# Tuning a nanobody against acyl carrier protein

The target is a bacterial acyl carrier protein, from the family that shuttles growing acyl chains between enzymes. The site is a largely helical surface where small hydrophobic patches lie among charged and polar side chains.

Target sequence: MNKKVEELIRIVLENRGKRSDIPIHSESHLRDDLGMDSLDLAELTVRIEAEYDVDVFADGIVSTVGEIEKKLS

Starting nanobody (VHH, 115 residues): QVQLVESGGGLVQAGGSLRLSCAASGFTISKYYMAWYRQAPGKEREWVAAIGKSSRLIKYADSVKGRFTISRDNAKNTVYLQMNSLKPEDTAVYYCYVYYSDQYWGQGTQVTVSA

Co-folded model of the target and the binder:
């Protein structure tokens, strides 16, 4: 599991006042398991682009943490 | 050491404009996630706009989309928030933010929009 991606997800949740101490795994669904809404995902994509030069949502739907990680590898 | 200093807040009538500035020191802004947040009295802090590495990806909260523009001047090491068509509900303290190994916040600048 990518530690930087995990860290960014937790920061987004914390900054939105959501519970951030939840389990995060490659299988975790961004919306259903982690509670991220469209605004959270917008913030996350900008944070990831700042770290990796990749817009992970540019080419379609991304549902899980693992799908993000694959686009960064 | 990382510092963020906001300026440009003030009192403005509804429909008016303000431009906020966030002068950064202790790092070079061009490679980092930078954002504006705001907090109204009695409300939770709200993400407003963010700009990614070298201004390549920009996103806005729906409540400000089309009215606010985030931008970056790397030569001045400064991030801006141009706020147009201001509404009373935009009244808040606006905070500049950077993620640079850790989270850093400015002290905030007050924006008050009168009816």
């Amino acid at each position: 599991m990518n530690k930087k991606v995990e860290e960014l997800i937790r920061i987004v949740l914390e900054n939105r006042g959501k519970r951030s101490d939840i389990p995060i795994h490659s299988e975790s669904h961004l919306r259903d398991d982690l509670g991220m809404d469209s605004l959270d995902l917008a913030e996350l994509t900008v944070r990831i682009e700042a770290e990796y030069d990749v817009d992970v949502f540019a080419d379609g739907i991304v549902s899980t943490v693992g799908e993000i990680e694959k686009k960064l590898s | 050491q990382v510092q963020l200093v906001e300026s440009g807040g003030g009192l403005v009538q509804a429909g008016g404009s303000l431009r906020l500035s966030c002068a950064a020191s202790g790092f070079t802004i061009s490679k980092y996630y930078m954002a504006w947040y705001r907090q109204a009295p009695g409300k939770e802090r709200e993400w407003v706009a963010a700009i990614g590495k070298s201004s390549r990806l920009i996103k806005y909260a729906d409540s400000v989309k089309g009215r606010f523009t985030i931008s970056r001047d790397n030569a001045k090491n400064t991030v801006y928030l141009q706020m147009n068509s201001l509404k009373p509900e935009d009244t808040a303290v606006y905070y500049c933010y950077v993620y640079y190994s850790d989270q850093y916040w400015g002290q905030g600048t007050q924006v008050t929009v009168s009816a």

Every structure and binding outcome here comes from computation, not experiment. Numbering is sequential along each chain and follows no antibody scheme. Each candidate is made from, and compared with, the best design so far, called the reference.

## Candidate 1: Y32T/Y33Q/G52S

Predicted affinity after Y32T/Y33Q/G52S is sharply reduced. In the reference, Y33 in CDR1 rests against target V46 and R47, while binder Y32 and G52 only graze the area around target A50. The candidate cannot be placed with confidence. Losing the ring at 33 is a plausible cause, though the other replacements may contribute.

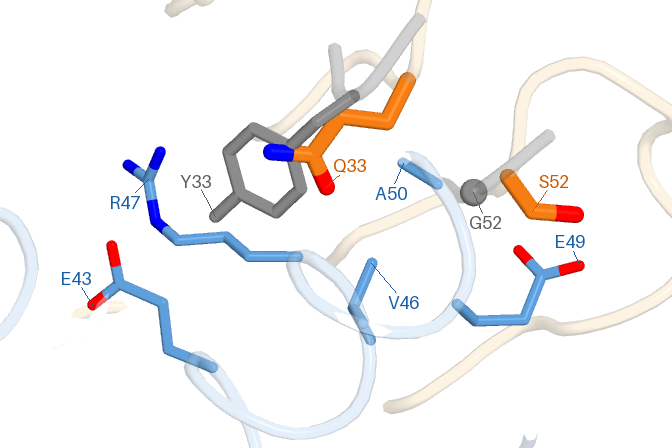
Y33Q and G52S near target V46, R47 and A50, with old side chains gray, new ones orange and target residues blue. The close-ups each come from a single predicted structure, whose polar contacts are dashed; a bond that most other predictions lack is treated as absent in the text.

## Candidate 2: Y33D/K53V/Q103Y

Here's what Y33D/K53V/Q103Y does to this binder: it greatly lowers predicted affinity. Besides removing the Y33 ring, it replaces K53 in CDR2, which forms a salt bridge with target D53, and Q103 in CDR3, which hydrogen-bonds to target N15. No reliable complex emerges, perhaps because separate parts of the interface are disturbed at once.

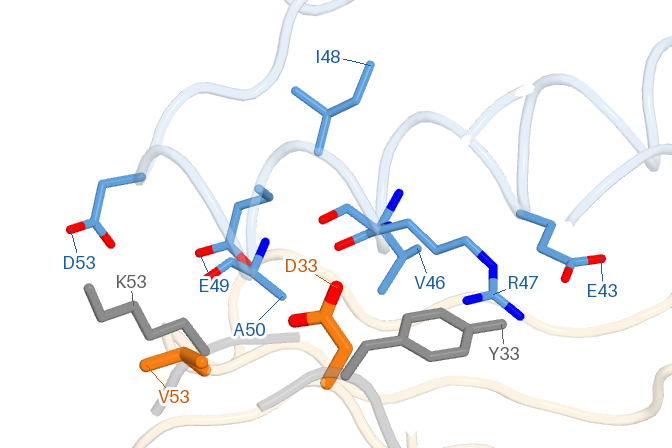
Y33D and K53V overlaid on the reference pose, near target V46, R47 and D53.

## Candidate 3: Y33K/A50L/L57N

Y33K/A50L/L57N leaves the nanobody a much weaker predicted binder. Its Y33 and its CDR2 residues A50 and L57 all gather around target V46. Lysine and asparagine are poor partners for a valine, and leucine may crowd the space that alanine fills. This remains inference, since the new binding geometry is uncertain.

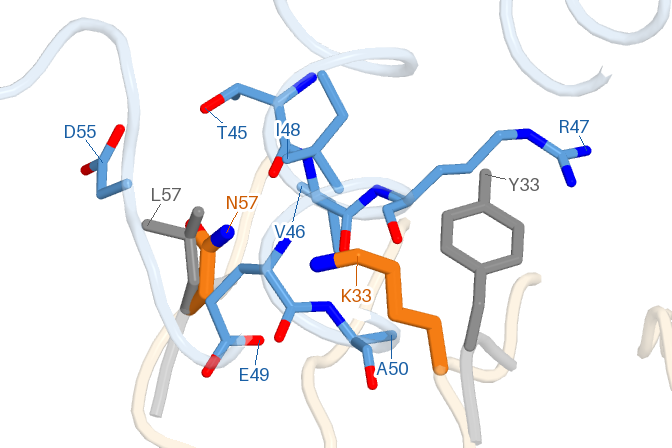
Y33K and L57N overlaid on the reference pose, near target T45, V46, R47 and E49.

## Candidate 4: L57F/Q103I

In the L57F/Q103I variant, modelled binding is weaker than in the reference. Phenylalanine covers the same target residues as leucine: T45, V46, E49 and D55. Isoleucine at 103 cannot make glutamine's hydrogen bond and only brushes target I11 and N15, while binder K59 leaves target A42. New hydrogen bonds, from the binder's S54 backbone to target E49 and from binder Y97 to target N15, apparently do not compensate.

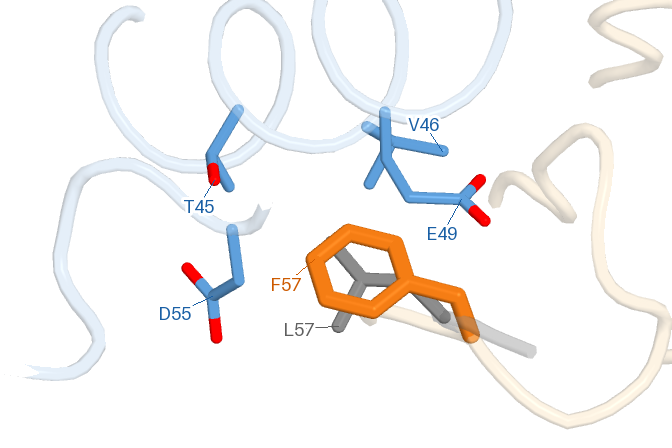
L57F beside target T45, V46, E49 and D55.

## Candidate 5: Y32G/R56K/Y97L

As far as predicted binding goes, Y32G/R56K/Y97L is strongly detrimental, and no dependable placement is found. Y97 in CDR3 lies against target R47 and hydrogen-bonds to it, whereas leucine offers neither ring nor hydroxyl. Binder Y32 and R56 have little or no target contact, which makes 97 the leading suspect, although glycine could also loosen CDR1.

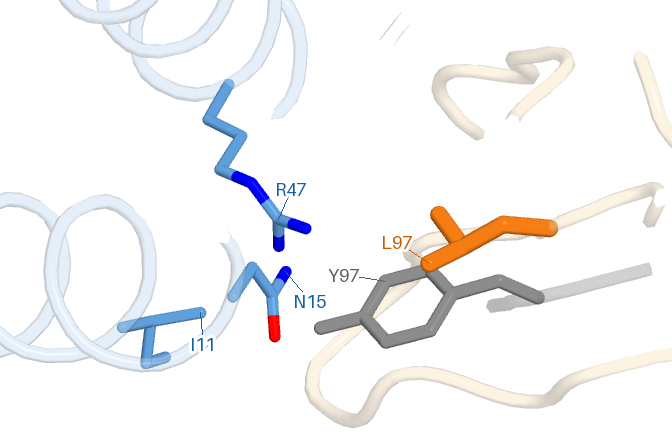
Y97L beside target I11, N15 and R47.

## Candidate 6: Y32R/Y33F/Y97I

Given Y32R/Y33F/Y97I, the model expects greatly diminished binding. Both binder tyrosines that lie against target R47 change: position 33 keeps its ring but loses the hydroxyl, and 97 loses both. Arginine also adds positive charge to CDR1. Without a trustworthy complex, poorer accommodation of target R47 is only a likely explanation.

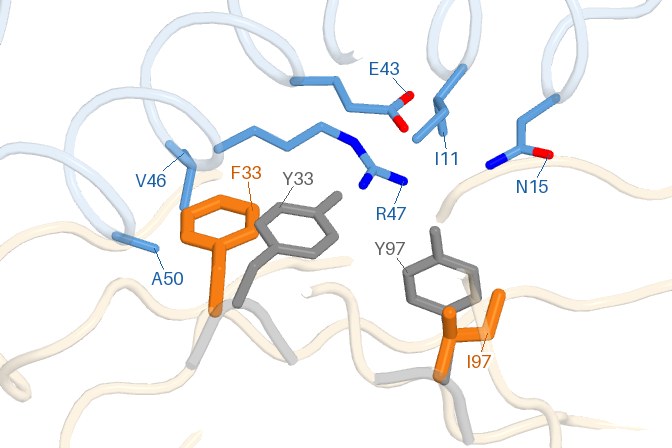
Y33F and Y97I overlaid on the reference pose, near target N15, V46 and R47.

## Candidate 7: G52Y/D102N

Predicted affinity after G52Y/D102N is improved, and this candidate becomes the reference. Glycine at CDR2 position 52 hardly reaches target V46, E49 and A50. Tyrosine settles against them and hydrogen-bonds to E49, its ring and hydroxyl suiting a hydrophobic patch with an acidic edge.

The framework contacts shift too. Binder E44 gains a salt bridge with target R16 but approaches the like-charged target D37, and binder Y37 leans onto target E43. Binder W47 loses its packing with target L39 and A42, as does binder A50 with target V46. Position 102 in CDR3 makes no lasting contact either way, so Y52 is the likelier contributor, though it is not tested alone.

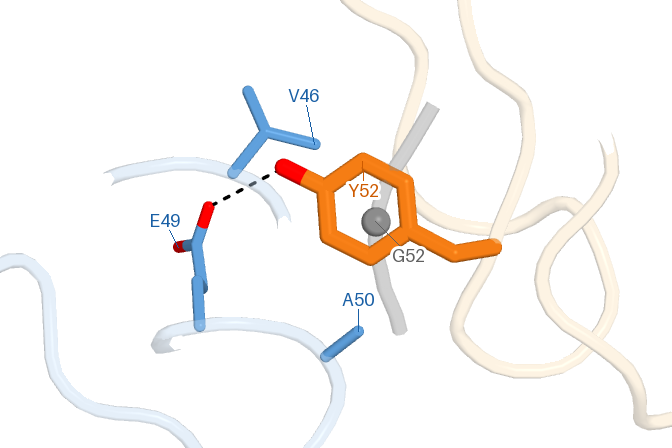
G52Y beside target V46, E49 and A50.

## Candidate 8: L57M/Y100N

Here's what L57M/Y100N does: it raises computed affinity, and both replacements carry forward. Methionine at 57 only skims target E49, where leucine sat more snugly, and CDR3 position 100 has no persistent contact before or after. Neighbouring Y99 gains a hydrogen bond to target K4, while binder K59 loses a salt bridge with target E49. CDR3 may sit more favorably, but these mixed changes do not clearly explain the gain.

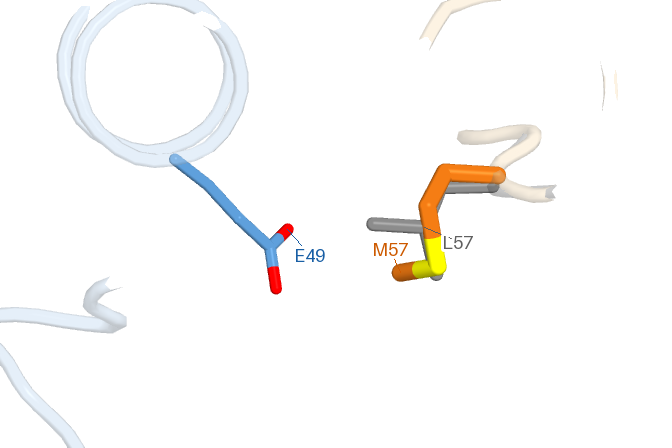
L57M beside target E49.

## Candidate 9: K53P/S54G

K53P/S54G is predicted to leave the nanobody a far weaker binder, with no well-defined docking position. Binder K53 lies on target A50 and pairs with target D53, while binder S54 makes no stable contact. Proline removes the charge and restricts the backbone, and a flexible glycine next door could reshape CDR2 further.

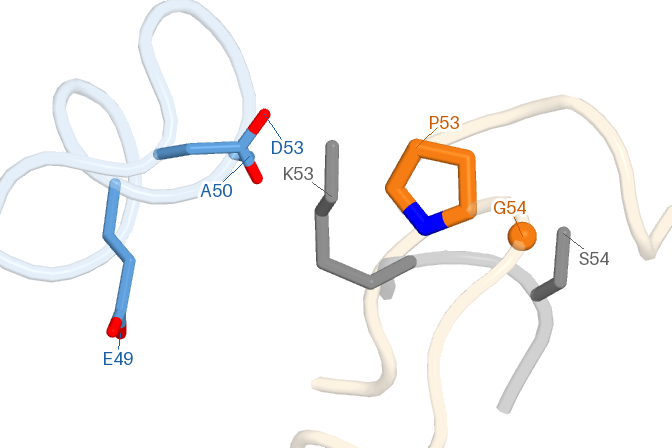
K53P and S54G overlaid on the reference pose, near target E49, A50 and D53.

## Candidate 10: Y97I/Q103R

In the Y97I/Q103R variant, the predicted hold on the target is much weaker than in the reference. Isoleucine cannot reproduce the hydrogen bond from binder Y97 to target R47. Binder Q103 rests on target I11 and bonds to N15, a spot that may not suit the longer, charged arginine. The complex is too uncertain to tell which matters more.

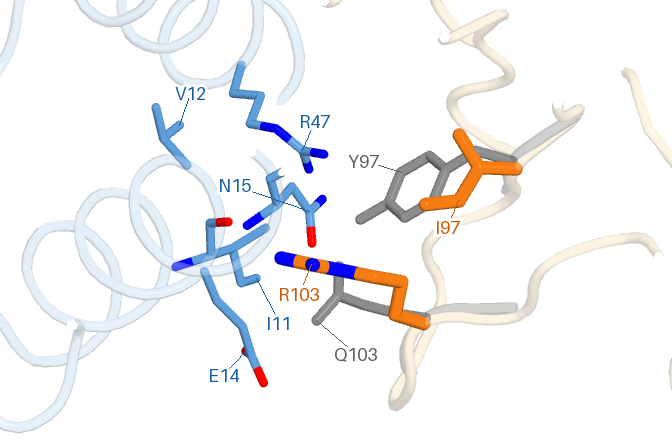
Y97I and Q103R overlaid on the reference pose, near target I11, N15 and R47.

## Candidate 11: Y33V/S101K

For modelled binding to the target, Y33V/S101K is highly detrimental, and no convincing arrangement results. Valine is hydrophobic but probably too short to span target V46 and R47 as tyrosine does. S101 in CDR3 just reaches target E7, so lysine there might attract the acid, but any such benefit fails to rescue the pair.

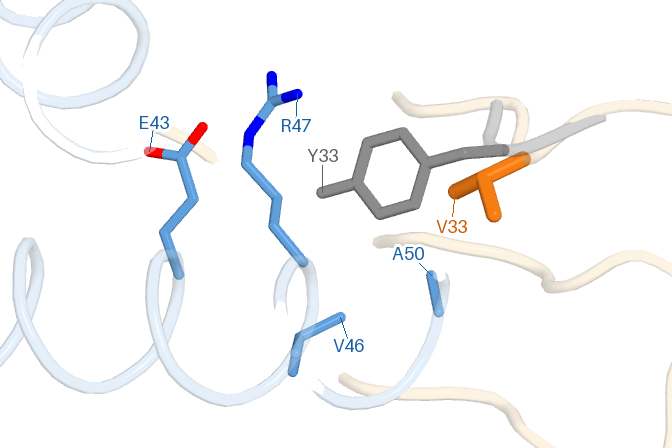
Y33V overlaid on the reference pose, near target E43, V46, R47 and A50.

## Candidate 12: Y52G/K53P/S54G

Given Y52G/K53P/S54G, the model expects diminished binding. Glycine at 52 gives up tyrosine's packing and its hydrogen bond to target E49. Proline still meets target A50 but cannot pair with D53, and binder position 54 stays out of contact. Binder M57 moves onto target V46 and E49, and binder W47 onto target A42, apparently without making up the loss.

Unlike candidate 9, which differs only in keeping Y52, this one has a defined complex. Glycine at 52 may help the loop accommodate proline.

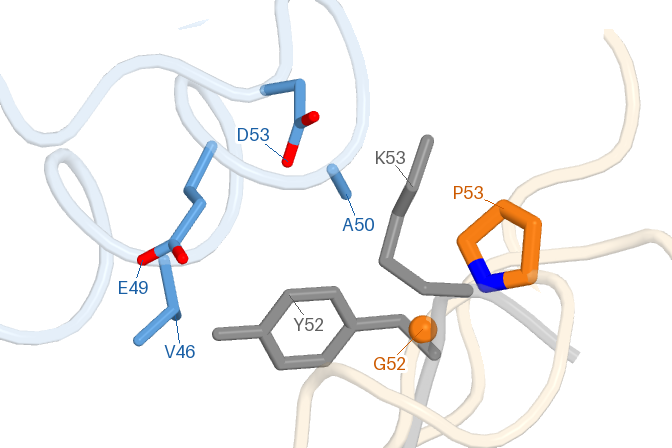
Y52G and K53P beside target V46, E49, A50 and D53.

## Candidate 13: K53I/Q103A

Expected affinity after K53I/Q103A is steeply reduced, and the binding mode is unresolved. Isoleucine cannot form lysine's salt bridge with target D53, and alanine lacks both glutamine's reach toward target I11 and its amide for N15. The inference is that hydrocarbon alone is insufficient at one or both positions.

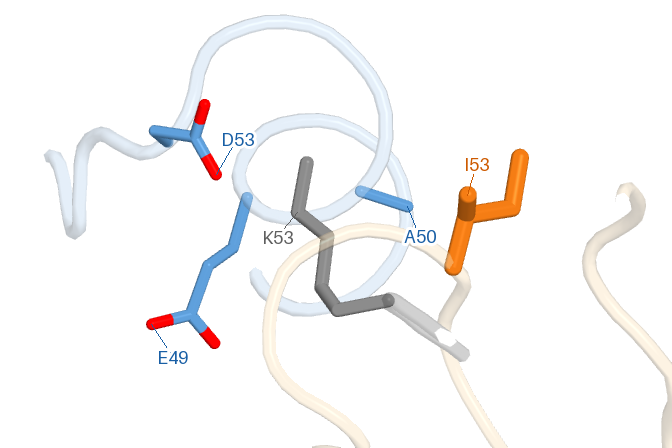
K53I overlaid on the reference pose, near target E49, A50 and D53.

## Candidate 14: K31N/Y52G/K53P

Here's what K31N/Y52G/K53P does to this binder: it lowers predicted affinity. Binder Y52's contacts and the salt bridge to target D53 disappear, and proline only grazes target A50. Binder Y33 extends onto target A50 and binder M57 onto target V46 and E49, seemingly a poor substitute. Position 31 in CDR1 stays off the target, which points to the CDR2 pair.

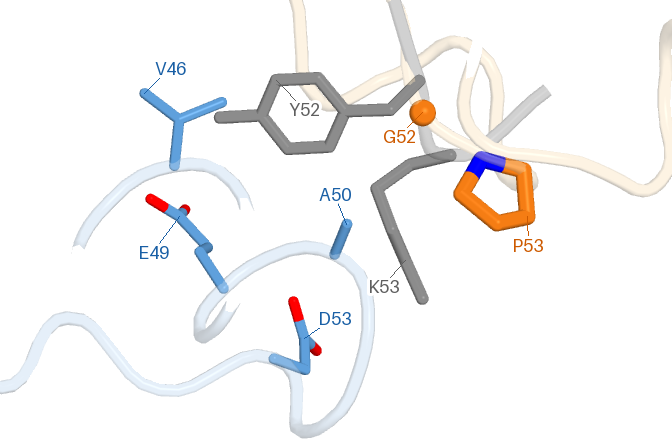
Y52G and K53P with target V46, E49, A50 and D53.

## Candidate 15: Y52G/Y99E

Y52G/Y99E leaves a much weaker binder in the prediction, one that cannot be reliably positioned. Y99 in CDR3 hydrogen-bonds to target K4 and E7 and covers I11. Glutamate could in principle pair with that lysine, but it lacks the ring and may repel target E7. With binder Y52 also gone, both ends of the site probably lose support.

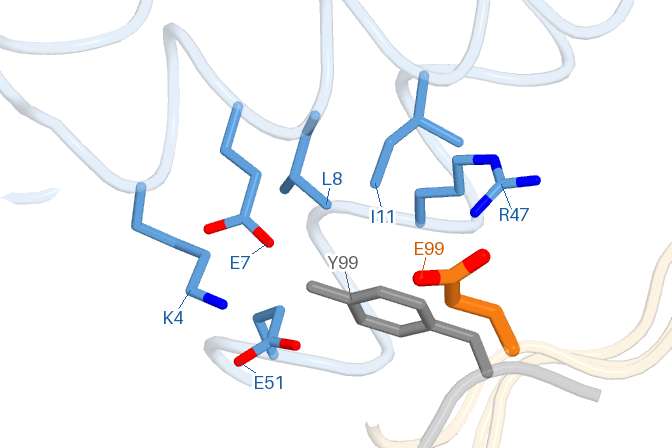
Y99E near target K4, E7, L8 and I11.

## Candidate 16: K53H/Y97W

In the K53H/Y97W variant, computed binding is far weaker than in the reference. Histidine is shorter than lysine and mostly neutral, so it is a poorer partner for target D53. Tryptophan stays aromatic but is bulkier and lacks tyrosine's hydroxyl for target R47. No credible complex is available to confirm either explanation.

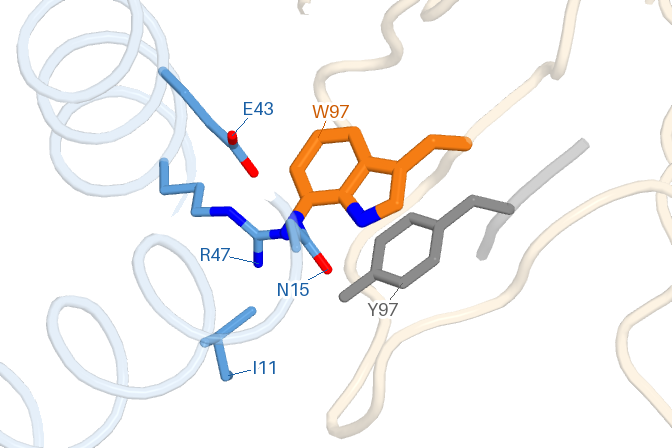
Y97W beside target I11, N15, E43 and R47.

## Candidate 17: K31N/Y32N/S54G

As far as predicted binding goes, K31N/Y32N/S54G is beneficial, and all three replacements enter the reference. None of these CDR1 and CDR2 positions holds a lasting target contact before or after. Binder K53 gains a hydrogen bond to the backbone of target A50, while binder Y37 loses its bond to target N15. An indirect effect on loop shape is plausible, but the contacts do not settle it.

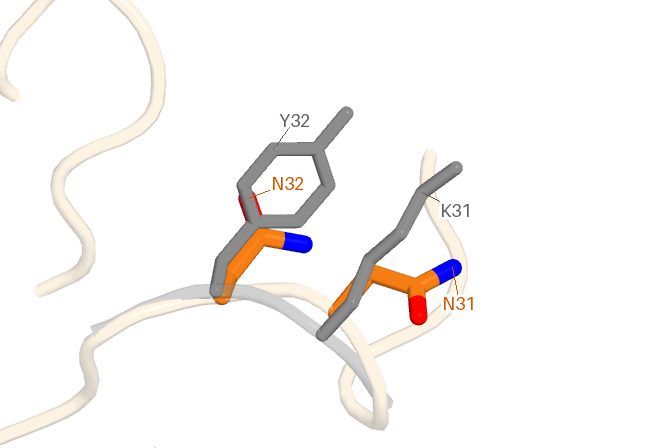
K31N and Y32N, with no target residue close enough to be drawn.

## Candidate 18: Y52G/K53P

Given Y52G/K53P, the model expects severely diminished binding. Position 52 lets go of target V46, E49 and A50. Proline still touches target A50 but loses lysine's hydrogen bond to that backbone and its salt bridge with target D53. Binder R56 takes over the salt bridge, and binder Y33 and M57 pick up target A50 and V46, respectively. Simply giving target D53 another positive partner appears not to be enough.

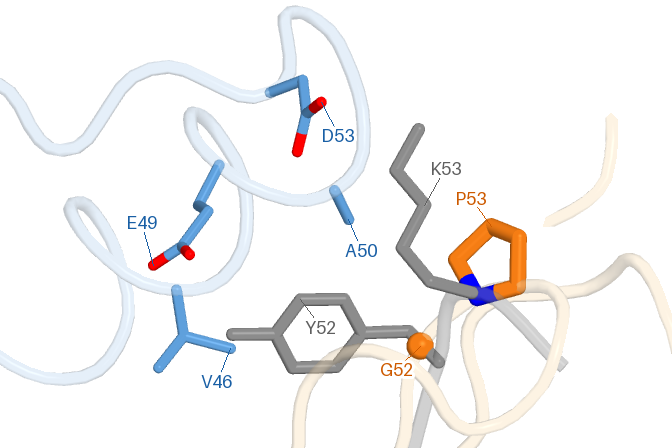
Y52G and K53P next to target V46, E49, A50 and D53.

## Candidate 19: I29V/K53P

Predicted affinity after I29V/K53P is greatly reduced. I29 in CDR1 has no regular target contact and valine is a conservative replacement, so suspicion falls on losing K53's bonds to target A50 and D53. As in candidate 9, proline directly after Y52 comes with an unresolved complex, consistent with a loop that struggles to hold both.

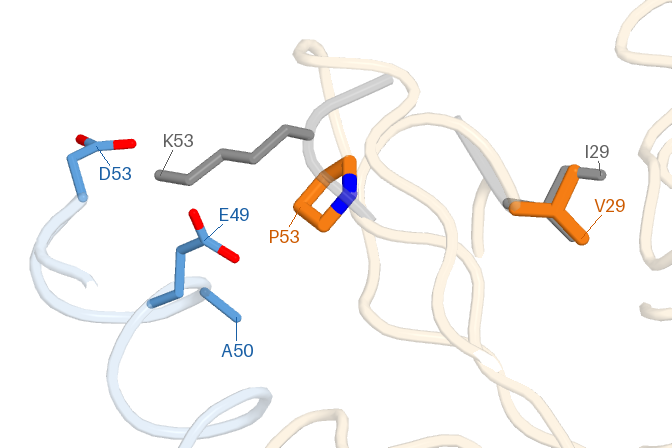
I29V and K53P overlaid on the reference pose, with target E49, A50 and D53.

## The resulting design and what the target wants

The overall best is candidate 17, which carries K31N/Y32N/G52Y/S54G/L57M/Y100N/D102N and is predicted to bind far better than the start.

Final sequence: QVQLVESGGGLVQAGGSLRLSCAASGFTISNNYMAWYRQAPGKEREWVAAIYKGSRMIKYADSVKGRFTISRDNAKNTVYLQMNSLKPEDTAVYYCYVYNSNQYWGQGTQVTVSA

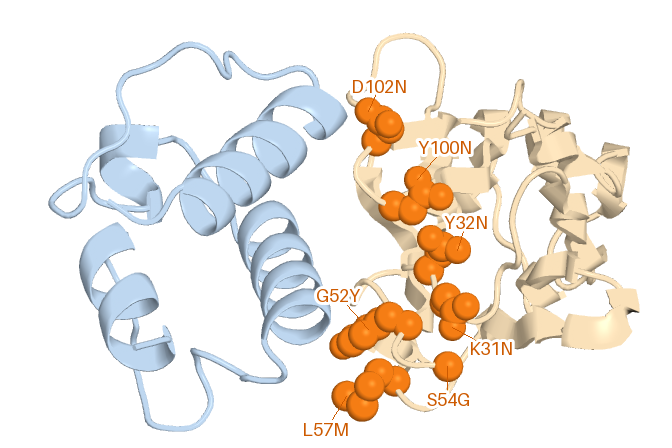
The whole final complex, with the target pale blue, the binder pale orange and side chains that differ from the start as orange spheres.

The predictions favor tyrosines that combine packing with polar contacts. Binder Y52 covers target V46, E49 and A50 and bonds to E49, binder Y97 engages target R47, and binder Y99 links target K4, E7 and I11. Binder Y33 adds a broad surface over target V46 and R47.

They also favor a long, positive lysine at 53 for target D53 and the A50 backbone, and a neutral glutamine amide at 103 for target I11 and N15. The framework contributes as well, although it is never varied: Y37 bonds to target E43 and R47, E44 pairs with target R16, and W47 covers target A42, E43 and V46.

The room for change lies mostly at the edges, where the favored design has asparagines at binder positions 31, 32, 100 and 102, glycine at 54 and methionine at 57. The predictions argue against glycine at 52, proline or other uncharged residues at 53, an acid at 99, and replacing Y33, Y97 or Q103. Even candidates with another aromatic at 33 or 97 fare poorly. Because every candidate combines replacements, these preferences are inferred from patterns and do not establish the effect of any single residue.